A binder for ferrous iron transport protein A from Allomuricauda has to solve a problem of mixed chemistry. The site sets leucine, isoleucine and proline side chains beside charged residues and an exposed strand, so a partner must cover nonpolar surface without stranding polar groups away from water.

The target sequence is: MATVADLTQGQKGIIKDFAEHVLPIKLLELGCLPGNSIELIQVAPLNDPIYINLSGSHIAIRRSLAELIELDIIEETQAL

The starting binder, a nanobody, is: QVQLAESGGGLVQPGGSLRLSCSASGGDFDDLSFGWYRQAPGKQRELVASIEDGYTGYTNYADSVKGRFTISRDNVEKRVYLEMNNLKPEDTAVYYCNAFDIMDEYWGQGTQVTVSS

The two are predicted to dock like this:
């Protein structure tokens, strides 16, 4: 099972599932919903937080929260 | 703008307890995610415990402190706490309060905790 915490810099994934009552409401409002995309922009020097592009918004989240967001990771060679 | 101030550090014997407090001013306290980090001399700063916004309250702990430390938040008084029990010499460090507001990260100046007989 892949999560946001499994992305590498520049890698994208499509949100698959998460426990809504655990995620901050601000993430839900910014579009952290199944079917939307997330891209890892970078990881802070202390390996936490991580910086993501969530549907056009650049935000920081803790790695422990990233581990709760299940993704289908998009690979460069992924067939359509 | 969010300003963070830590207090409650000090000298304690092994097996003792301390409660750290972080007061936050500015910003929207309920939307902030908070964490406590620590940095021992000559070591990298590390996350000790975190608590998400005031609505979900999801907490996480480093393995080295699970069962001994408890993070909590008081959304009325706009404070975050770290209750530290059964303290060990290896817990000696400067403890920092940290917060996120989506795009911005904030740090306090730190409070020293020394565990020594």
């Amino acid at each position: 099972m892949a999560t946001v915490a499994d992305l590498t810099q520049g890698q994208k994934g499509i949100i698959k599932d998460f426990a809504e009552h655990v995620l901050p409401i601000k993430l839900l409002e910014l579009g952290c919903l199944p079917g939307n995309s997330i891209e890892l922009i970078q990881v802070a020097p202390l390996n936490d937080p991580i910086y993501i592009n969530l549907s056009g918004s650049h935000i920081a989240i803790r790695r422990s929260l990233a581990e709760l967001i299940e993704l289908d990771i998009i690979e460069e060679t992924q067939a359509l | 703008q969010v300003q963070l101030a830590e207090s409650g550090g000090g000298l304690v014997q092994p097996g003792g307890s301390l409660r750290l407090s972080c007061s936050a001013s500015g910003g929207d306290f309920d939307d902030l995610s908070f964490g406590w980090y620590r940095q021992a001399p000559g070591k990298q700063r590390e996350l000790v415990a975190s608590i998400e916004d005031g609505y979900t309250g999801y907490t996480n702990y480093a393995d080295s402190v699970k069962g001994r430390f408890t993070i909590s938040r008081d959304n009325v008084e706009k404070r975050v706490y770290l209750e530290m029990n059964n303290l060990k010499p290896e817990d000696t460090a400067v403890y920092y309060c940290n917060a996120f507001d989506i795009m911005d990260e904030y740090w306090g100046q730190g409070t020293q905790v020394t565990v020594s007989s």

Numbering runs sequentially along each chain, without an antibody scheme. The structures are all models, and every effect on binding is a computed judgment of a modelled interface, not a measurement. Each trial edits the working design, the best so far.

The first trial puts tyrosine in place of the binder's Ser50, which lies against target Arg62, and threonine in place of Ile102. That CDR3 isoleucine touches target Lys26, Leu30 and Ile59 and shares a backbone hydrogen bond with Ala60. The variant ranks lower and has no reliable pose. Tyrosine may crowd the arginine, or threonine may cover too little nonpolar surface.

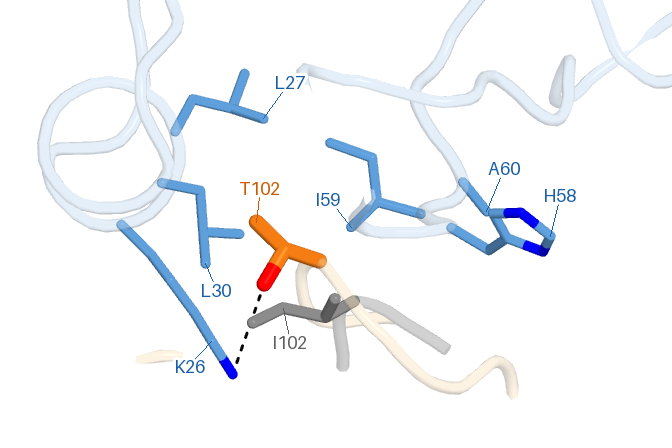
Threonine in place of Ile102 near target Lys26, Leu30, Ile59 and Ala60, with the old side chain gray, the new one orange and target residues blue. Each close-up shows one of several predicted models, with close polar atoms joined by dashes; the text counts only contacts that most of the models share.

Trial 2 puts isoleucine in place of both Ser50, beside target Arg62, and Met103, which rests on target His58. The calculation disfavors the pair. With no trustworthy placement of the binder, neither branched side chain can be singled out.

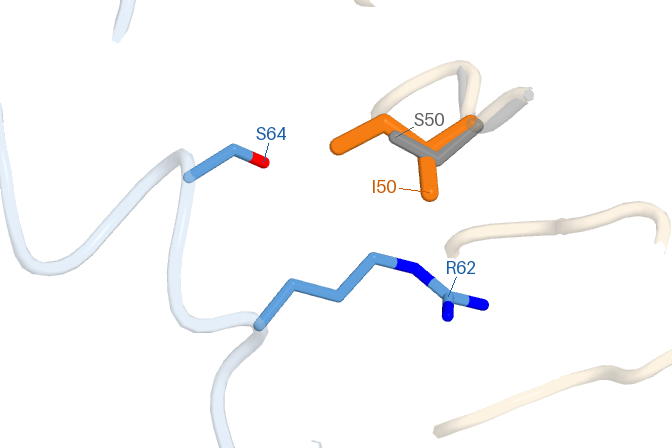
Isoleucine in place of Ser50, overlaid on the earlier pose near target Arg62 and Ser64.

In trial 3, tyrosine replaces Phe34 and phenylalanine replaces Asn98. Both original residues hydrogen-bond to target Arg62, Phe34 through its backbone. The edits are expected to reduce affinity, and the pose is uncertain. A phenyl ring cannot reproduce asparagine's hydrogen bond, which may be the cost.

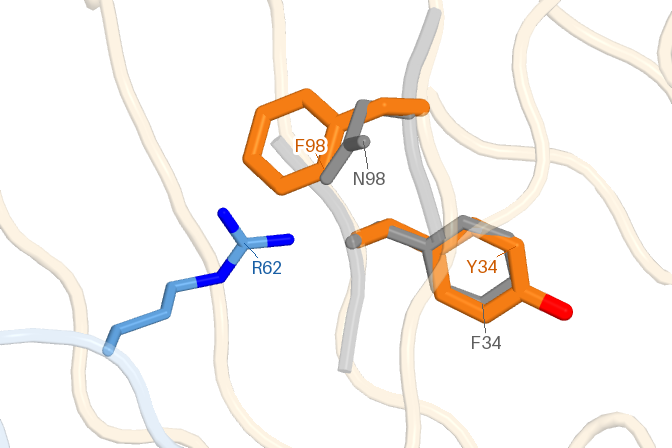
Phenylalanine in place of Asn98 and tyrosine in place of Phe34, overlaid on the earlier pose near target Arg62.

Trial 4 tests asparagine in place of Ser33, another hydrogen-bond partner of target Arg62, and arginine in place of Tyr58, which covers target Val22 and Leu68. This design ranks lower, without a dependable pose. Asparagine may reach too far, or a charged group may be a poor cover for two aliphatic side chains.

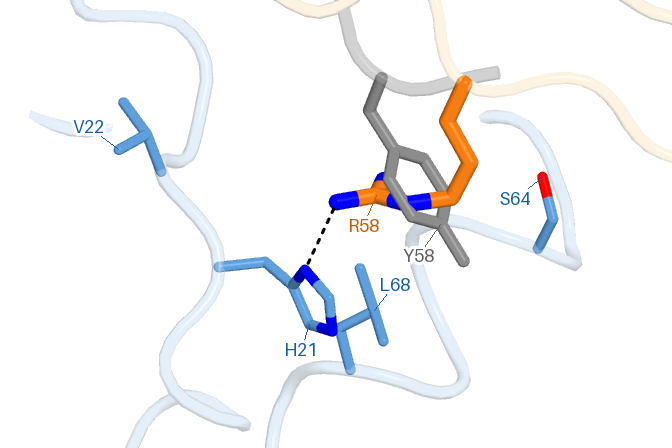
Arginine in place of Tyr58 near target Val22, Ser64 and Leu68.

Trial 5 introduces glutamine in place of Glu52, which grazes target Pro24, Arg62 and Leu65, and phenylalanine in place of Ala99, which grazes Arg62. The combination is disfavored by the calculation and cannot be placed confidently. Such faint original contacts explain little, though lost charge or added bulk near the arginine could matter.

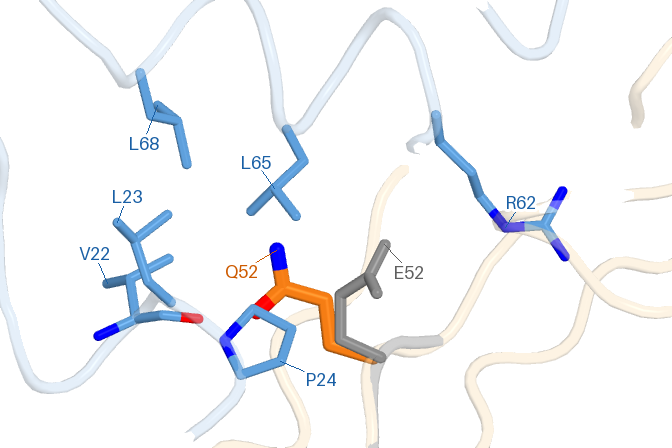
Glutamine in place of Glu52, overlaid on the earlier pose near target Pro24, Arg62 and Leu65.

Asp31 in CDR1 forms a salt bridge with target Lys26, and Asp53 in CDR2 leans on target Pro24. Trial 6 puts glutamate and glycine in their respective places. The ranking hardly moves, and the working design stays. Neither new residue holds a steady contact, and Phe34 loses its bond to target Arg62 while Glu52 settles against target Leu65. The salt bridge seems dispensable, perhaps because water competes for both charges.

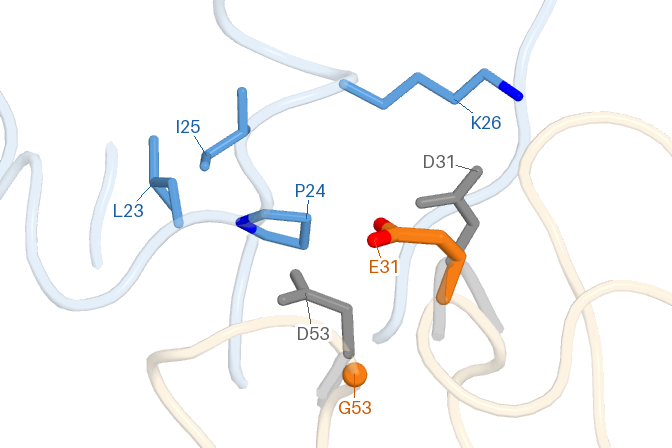
Glutamate in place of Asp31 and glycine in place of Asp53 near target Pro24 and Lys26.

Trial 7 puts leucine in place of Phe100, which touches target Pro49, Ala60 and Arg62, and tryptophan in place of Ile102, the neighbor of target Lys26, Leu30 and Ile59. The pair is expected to enhance affinity greatly, and both edits enter the working design. Leu100 keeps the old contacts and adds target Ile61. Trp102 retains the backbone bond to target Ala60 and now spans Pro24, Lys26, Leu27, Ile61 and Leu65. Elsewhere, Gln44 meets target Leu46 and Glu52 meets target Leu65, while the Asp31 salt bridge and Phe34 hydrogen bond disappear. Broader nonpolar burial probably outweighs those losses, though the two edits cannot be credited separately.

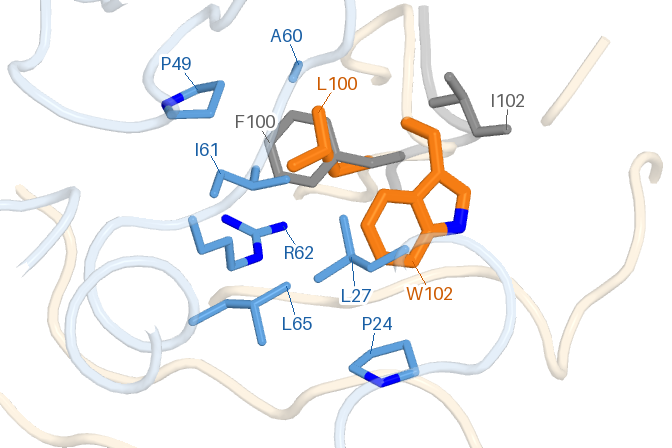
Tryptophan in place of Ile102 and leucine in place of Phe100 among target Pro24, Leu27, Pro49, Ile61 and Leu65.

Trial 8 tests proline in place of Glu52, now against target Leu65, and leucine in place of Thr56, against target Pro24. The variant ranks far lower, with no credible pose. Proline restricts the backbone and may distort CDR2, although leucine's bulk could also contribute.

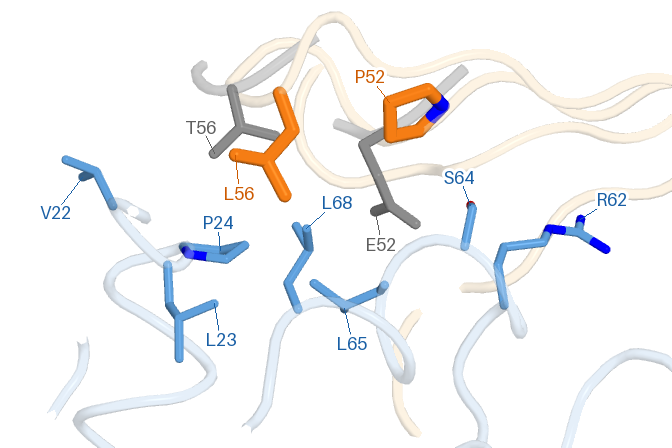
Leucine in place of Thr56 and proline in place of Glu52 near target Pro24 and Leu65.

In trial 9, valine replaces Asp53 beside target Pro24, and glutamine replaces Glu105 beside target Pro49. The calculation favors this design, so both edits are carried forward. The contacts are unchanged. A plausible reason for the gain is that uncharged side chains give up water more readily than carboxylates when they lie against proline rings.

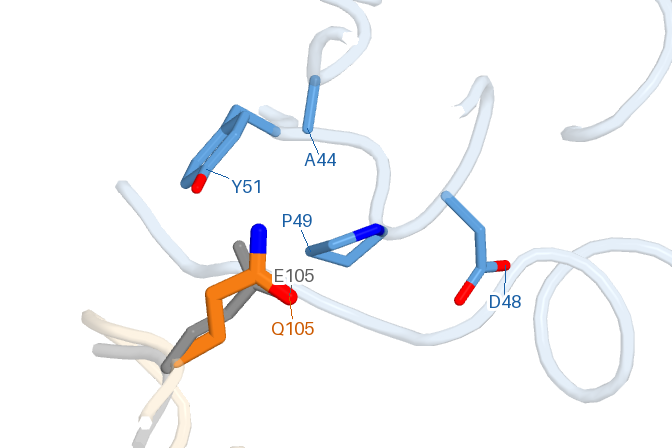
Glutamine in place of Glu105 near target Asp48 and Pro49.

Trial 10 puts serine in place of Gly35, at the fringe of target Arg62, and arginine in place of Leu100, which sits among target Pro49, Ala60, Ile61 and Arg62. Affinity is expected to fall sharply, and no firm pose emerges. The new arginine would bring positive charge into a largely nonpolar spot beside another arginine, a likely penalty.

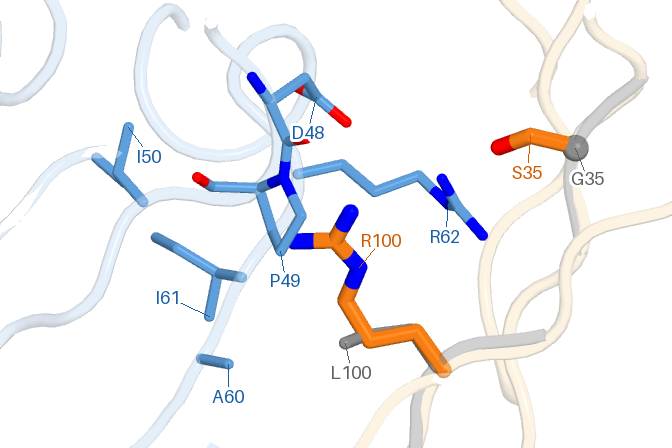
Arginine in place of Leu100 and serine in place of Gly35, overlaid on the earlier pose near target Pro49, Ile61 and Arg62.

Trial 11 pairs aspartate in place of Ser33, which hydrogen-bonds to target Arg62 through both backbone and side chain, with isoleucine in place of Ser50, now only brushing target Arg62 and Ser64. The result ranks far lower. Asp33 forms a salt bridge with the arginine and Ile50 presses against it, but the serine's hydrogen bonds are gone, as is the contact of Gln44 with target Leu46. Charge pairing apparently does not compensate for disturbing this close arrangement.

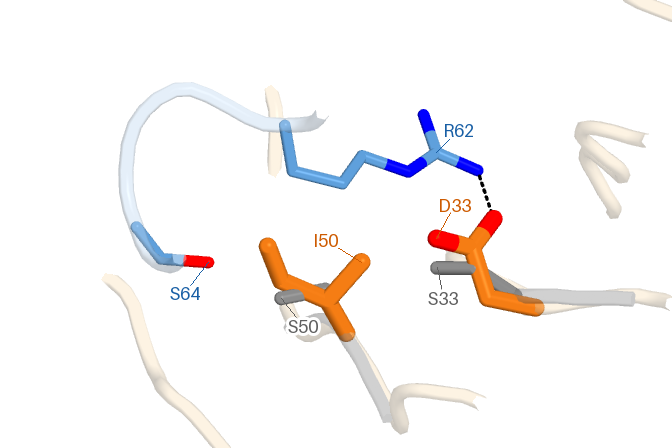
Aspartate in place of Ser33 and isoleucine in place of Ser50 near target Arg62 and Ser64.

Trial 12 puts leucine in place of Ser33, the partner of target Arg62, and histidine in place of Tyr58, which lies across target Val22, Ser64 and Leu68. The calculation strongly disfavors it. Leu33 keeps only the backbone bond, the new histidine misses target Ser64, and Leu100 leaves target Ala60. The missing serine hydroxyl and the smaller ring may both contribute.

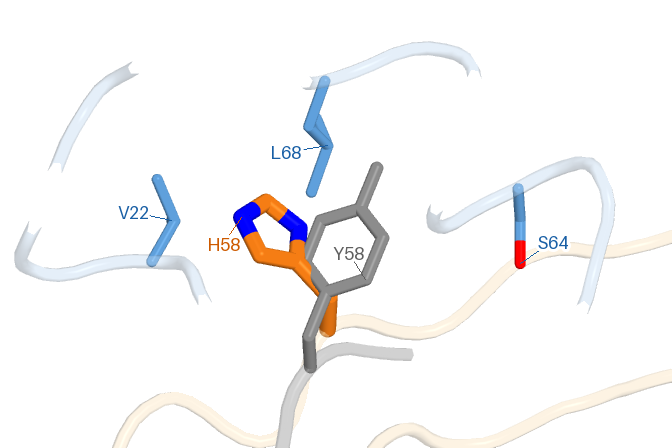
Histidine in place of Tyr58 near target Val22, Ser64 and Leu68.

In trial 13, arginine replaces Phe34, which skims target Arg62, and glutamate replaces Trp102, which covers target Pro24, Lys26, Leu27 and Ile61. A large reduction in affinity is expected. Arg34 remains marginal, while Glu102 keeps the backbone bond to target Ala60 but none of the packing. New contacts, including Met103 with target Tyr51 and His58, seem a poor substitute for the indole ring.

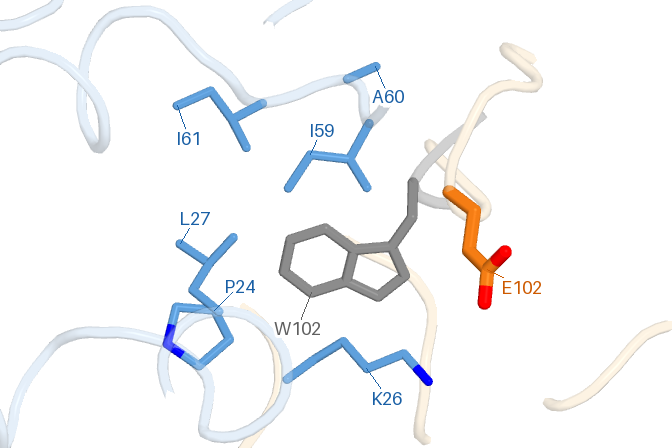
Glutamate in place of Trp102 near target Pro24, Lys26, Leu27 and Ile61.

Trial 14 tests arginine in place of the same Trp102, with isoleucine in place of Thr56, which lightly touches target His21 and Val22. The variant ranks far lower. Ile56 merely grazes target His21. Arg102 preserves the backbone bond but packs only against target Ile59, which Met103 also reaches. Both charges have now fared badly at position 102, suggesting that lost nonpolar coverage is the common cause.

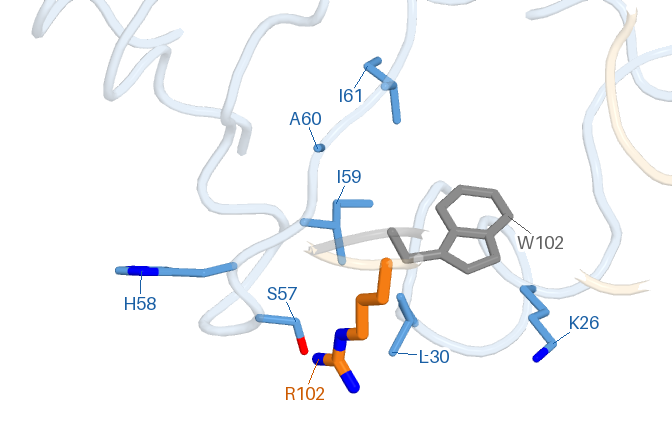
Arginine in place of Trp102 near target Lys26, Ile59, Ala60 and Ile61.

Trial 15 puts proline in place of Ser33 and lysine in place of Ser50, respectively a close and a glancing neighbor of target Arg62. The pair is heavily disfavored by the calculation, and its pose is unresolved. Proline lacks both the hydroxyl and the backbone NH of serine, and lysine may repel the arginine.

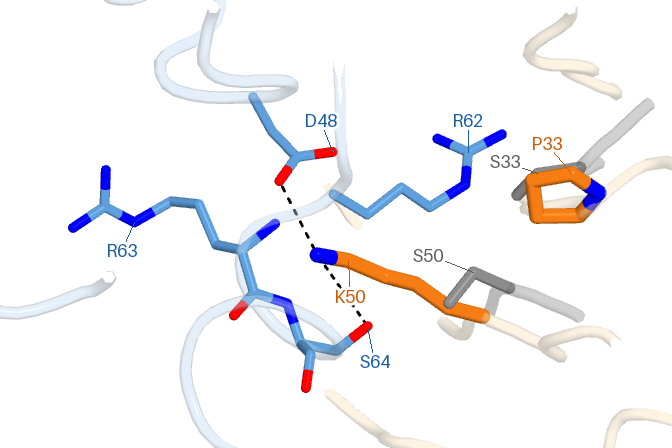
Lysine in place of Ser50 and proline in place of Ser33 near target Asp48, Arg62 and Ser64.

In trial 16, glycine replaces Asp31, now barely within reach of target Lys26, and tryptophan replaces Leu100, between target Pro49 and Ile61. The design ranks much lower and has no reliable pose. Since Asp31 contributes little contact, an oversized ring at position 100 is the likelier explanation.

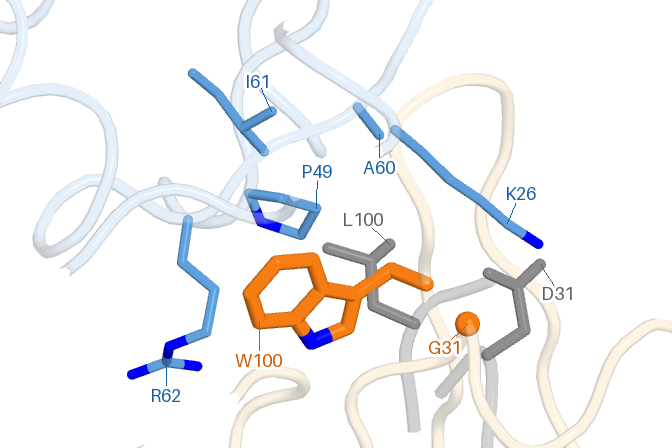
Tryptophan in place of Leu100 and glycine in place of Asp31 near target Lys26, Pro49, Ile61 and Arg62.

Trial 17 puts alanine in place of Gly54 and aspartate in place of Tyr55, two CDR2 residues without steady target contacts. The edits are expected to enhance affinity and join the working design. Ala54 still makes no lasting contact, but Asp55 lies against target Pro24 and hydrogen-bonds to the backbone of Ile25. Thr56 also reaches target Pro24, while Tyr58 leaves target Ser64. The carboxylate may cap the helix beginning at Ile25, and alanine may steady the loop.

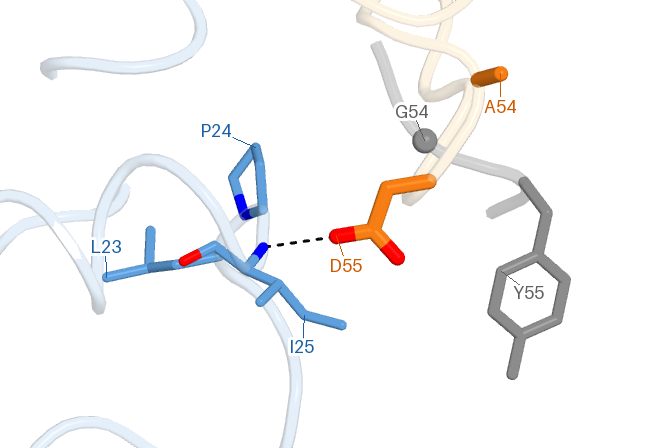
Aspartate in place of Tyr55 and alanine in place of Gly54 near target Leu23, Pro24 and Ile25.

Trial 18 restores aspartate in place of Val53, against target Pro24, and phenylalanine in place of Leu100, against target Pro49, Ala60, Ile61 and Arg62. The calculation strongly disfavors the reversal. Both residues keep the same partners, yet Tyr37 and Asp55 lose their hydrogen bonds to the target backbone at Asp48 and Ile25, and Thr56 leaves target Pro24. Ser50 and Tyr58 each gain a contact, so the binder may have shifted to accommodate the ring or the charge.

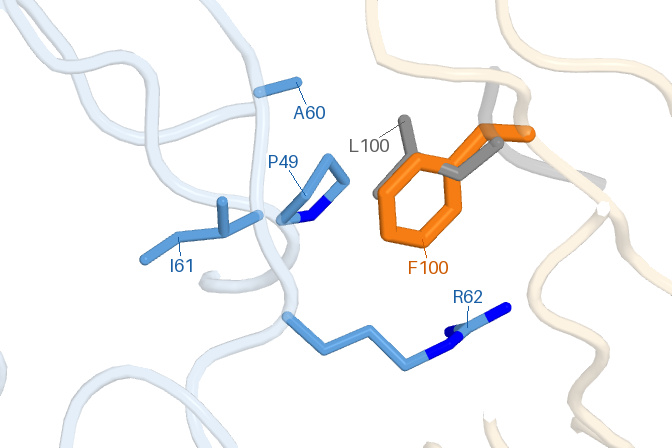
Phenylalanine in place of Leu100 near target Pro49, Ala60, Ile61 and Arg62.

The best design overall comes from trial 17 and carries Val53, Ala54, Asp55, Leu100, Trp102 and Gln105. It ranks far higher than the start, with a confidently modelled interface.

Its sequence is: QVQLAESGGGLVQPGGSLRLSCSASGGDFDDLSFGWYRQAPGKQRELVASIEVADTGYTNYADSVKGRFTISRDNVEKRVYLEMNNLKPEDTAVYYCNALDWMDQYWGQGTQVTVSS

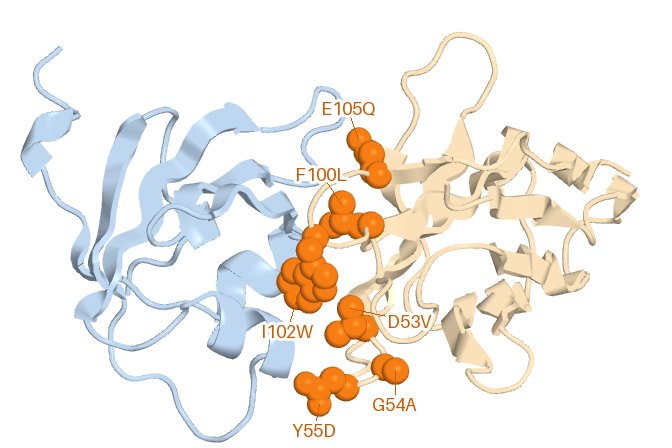
The whole final complex, with the target pale blue, the binder pale orange and side chains that differ from the start as orange spheres.

Because edits came in pairs, individual preferences remain inferences. The predictions favor a nonpolar CDR3 core: a broad aromatic at binder position 102 over target Pro24, Leu27, Ile61 and Leu65, with its backbone bonded to Ala60, and a medium aliphatic at position 100 beside target Pro49. Target Arg62 appears best served by the small, neutral hydrogen-bonding groups of Ser33 and Asn98. At the rim, the calculation favors uncharged residues at 53 and 105, a short hydrogen-bond acceptor at 55, and retention of Tyr58 over target Leu68. Framework residues Tyr37, Gln44, Arg45 and Trp107, never edited, surround target Leu46. The designs it disfavors include those with charge at 100 or 102, aromatic rings returned to 100, larger residues at 33 or 50, or proline at 33 or 52.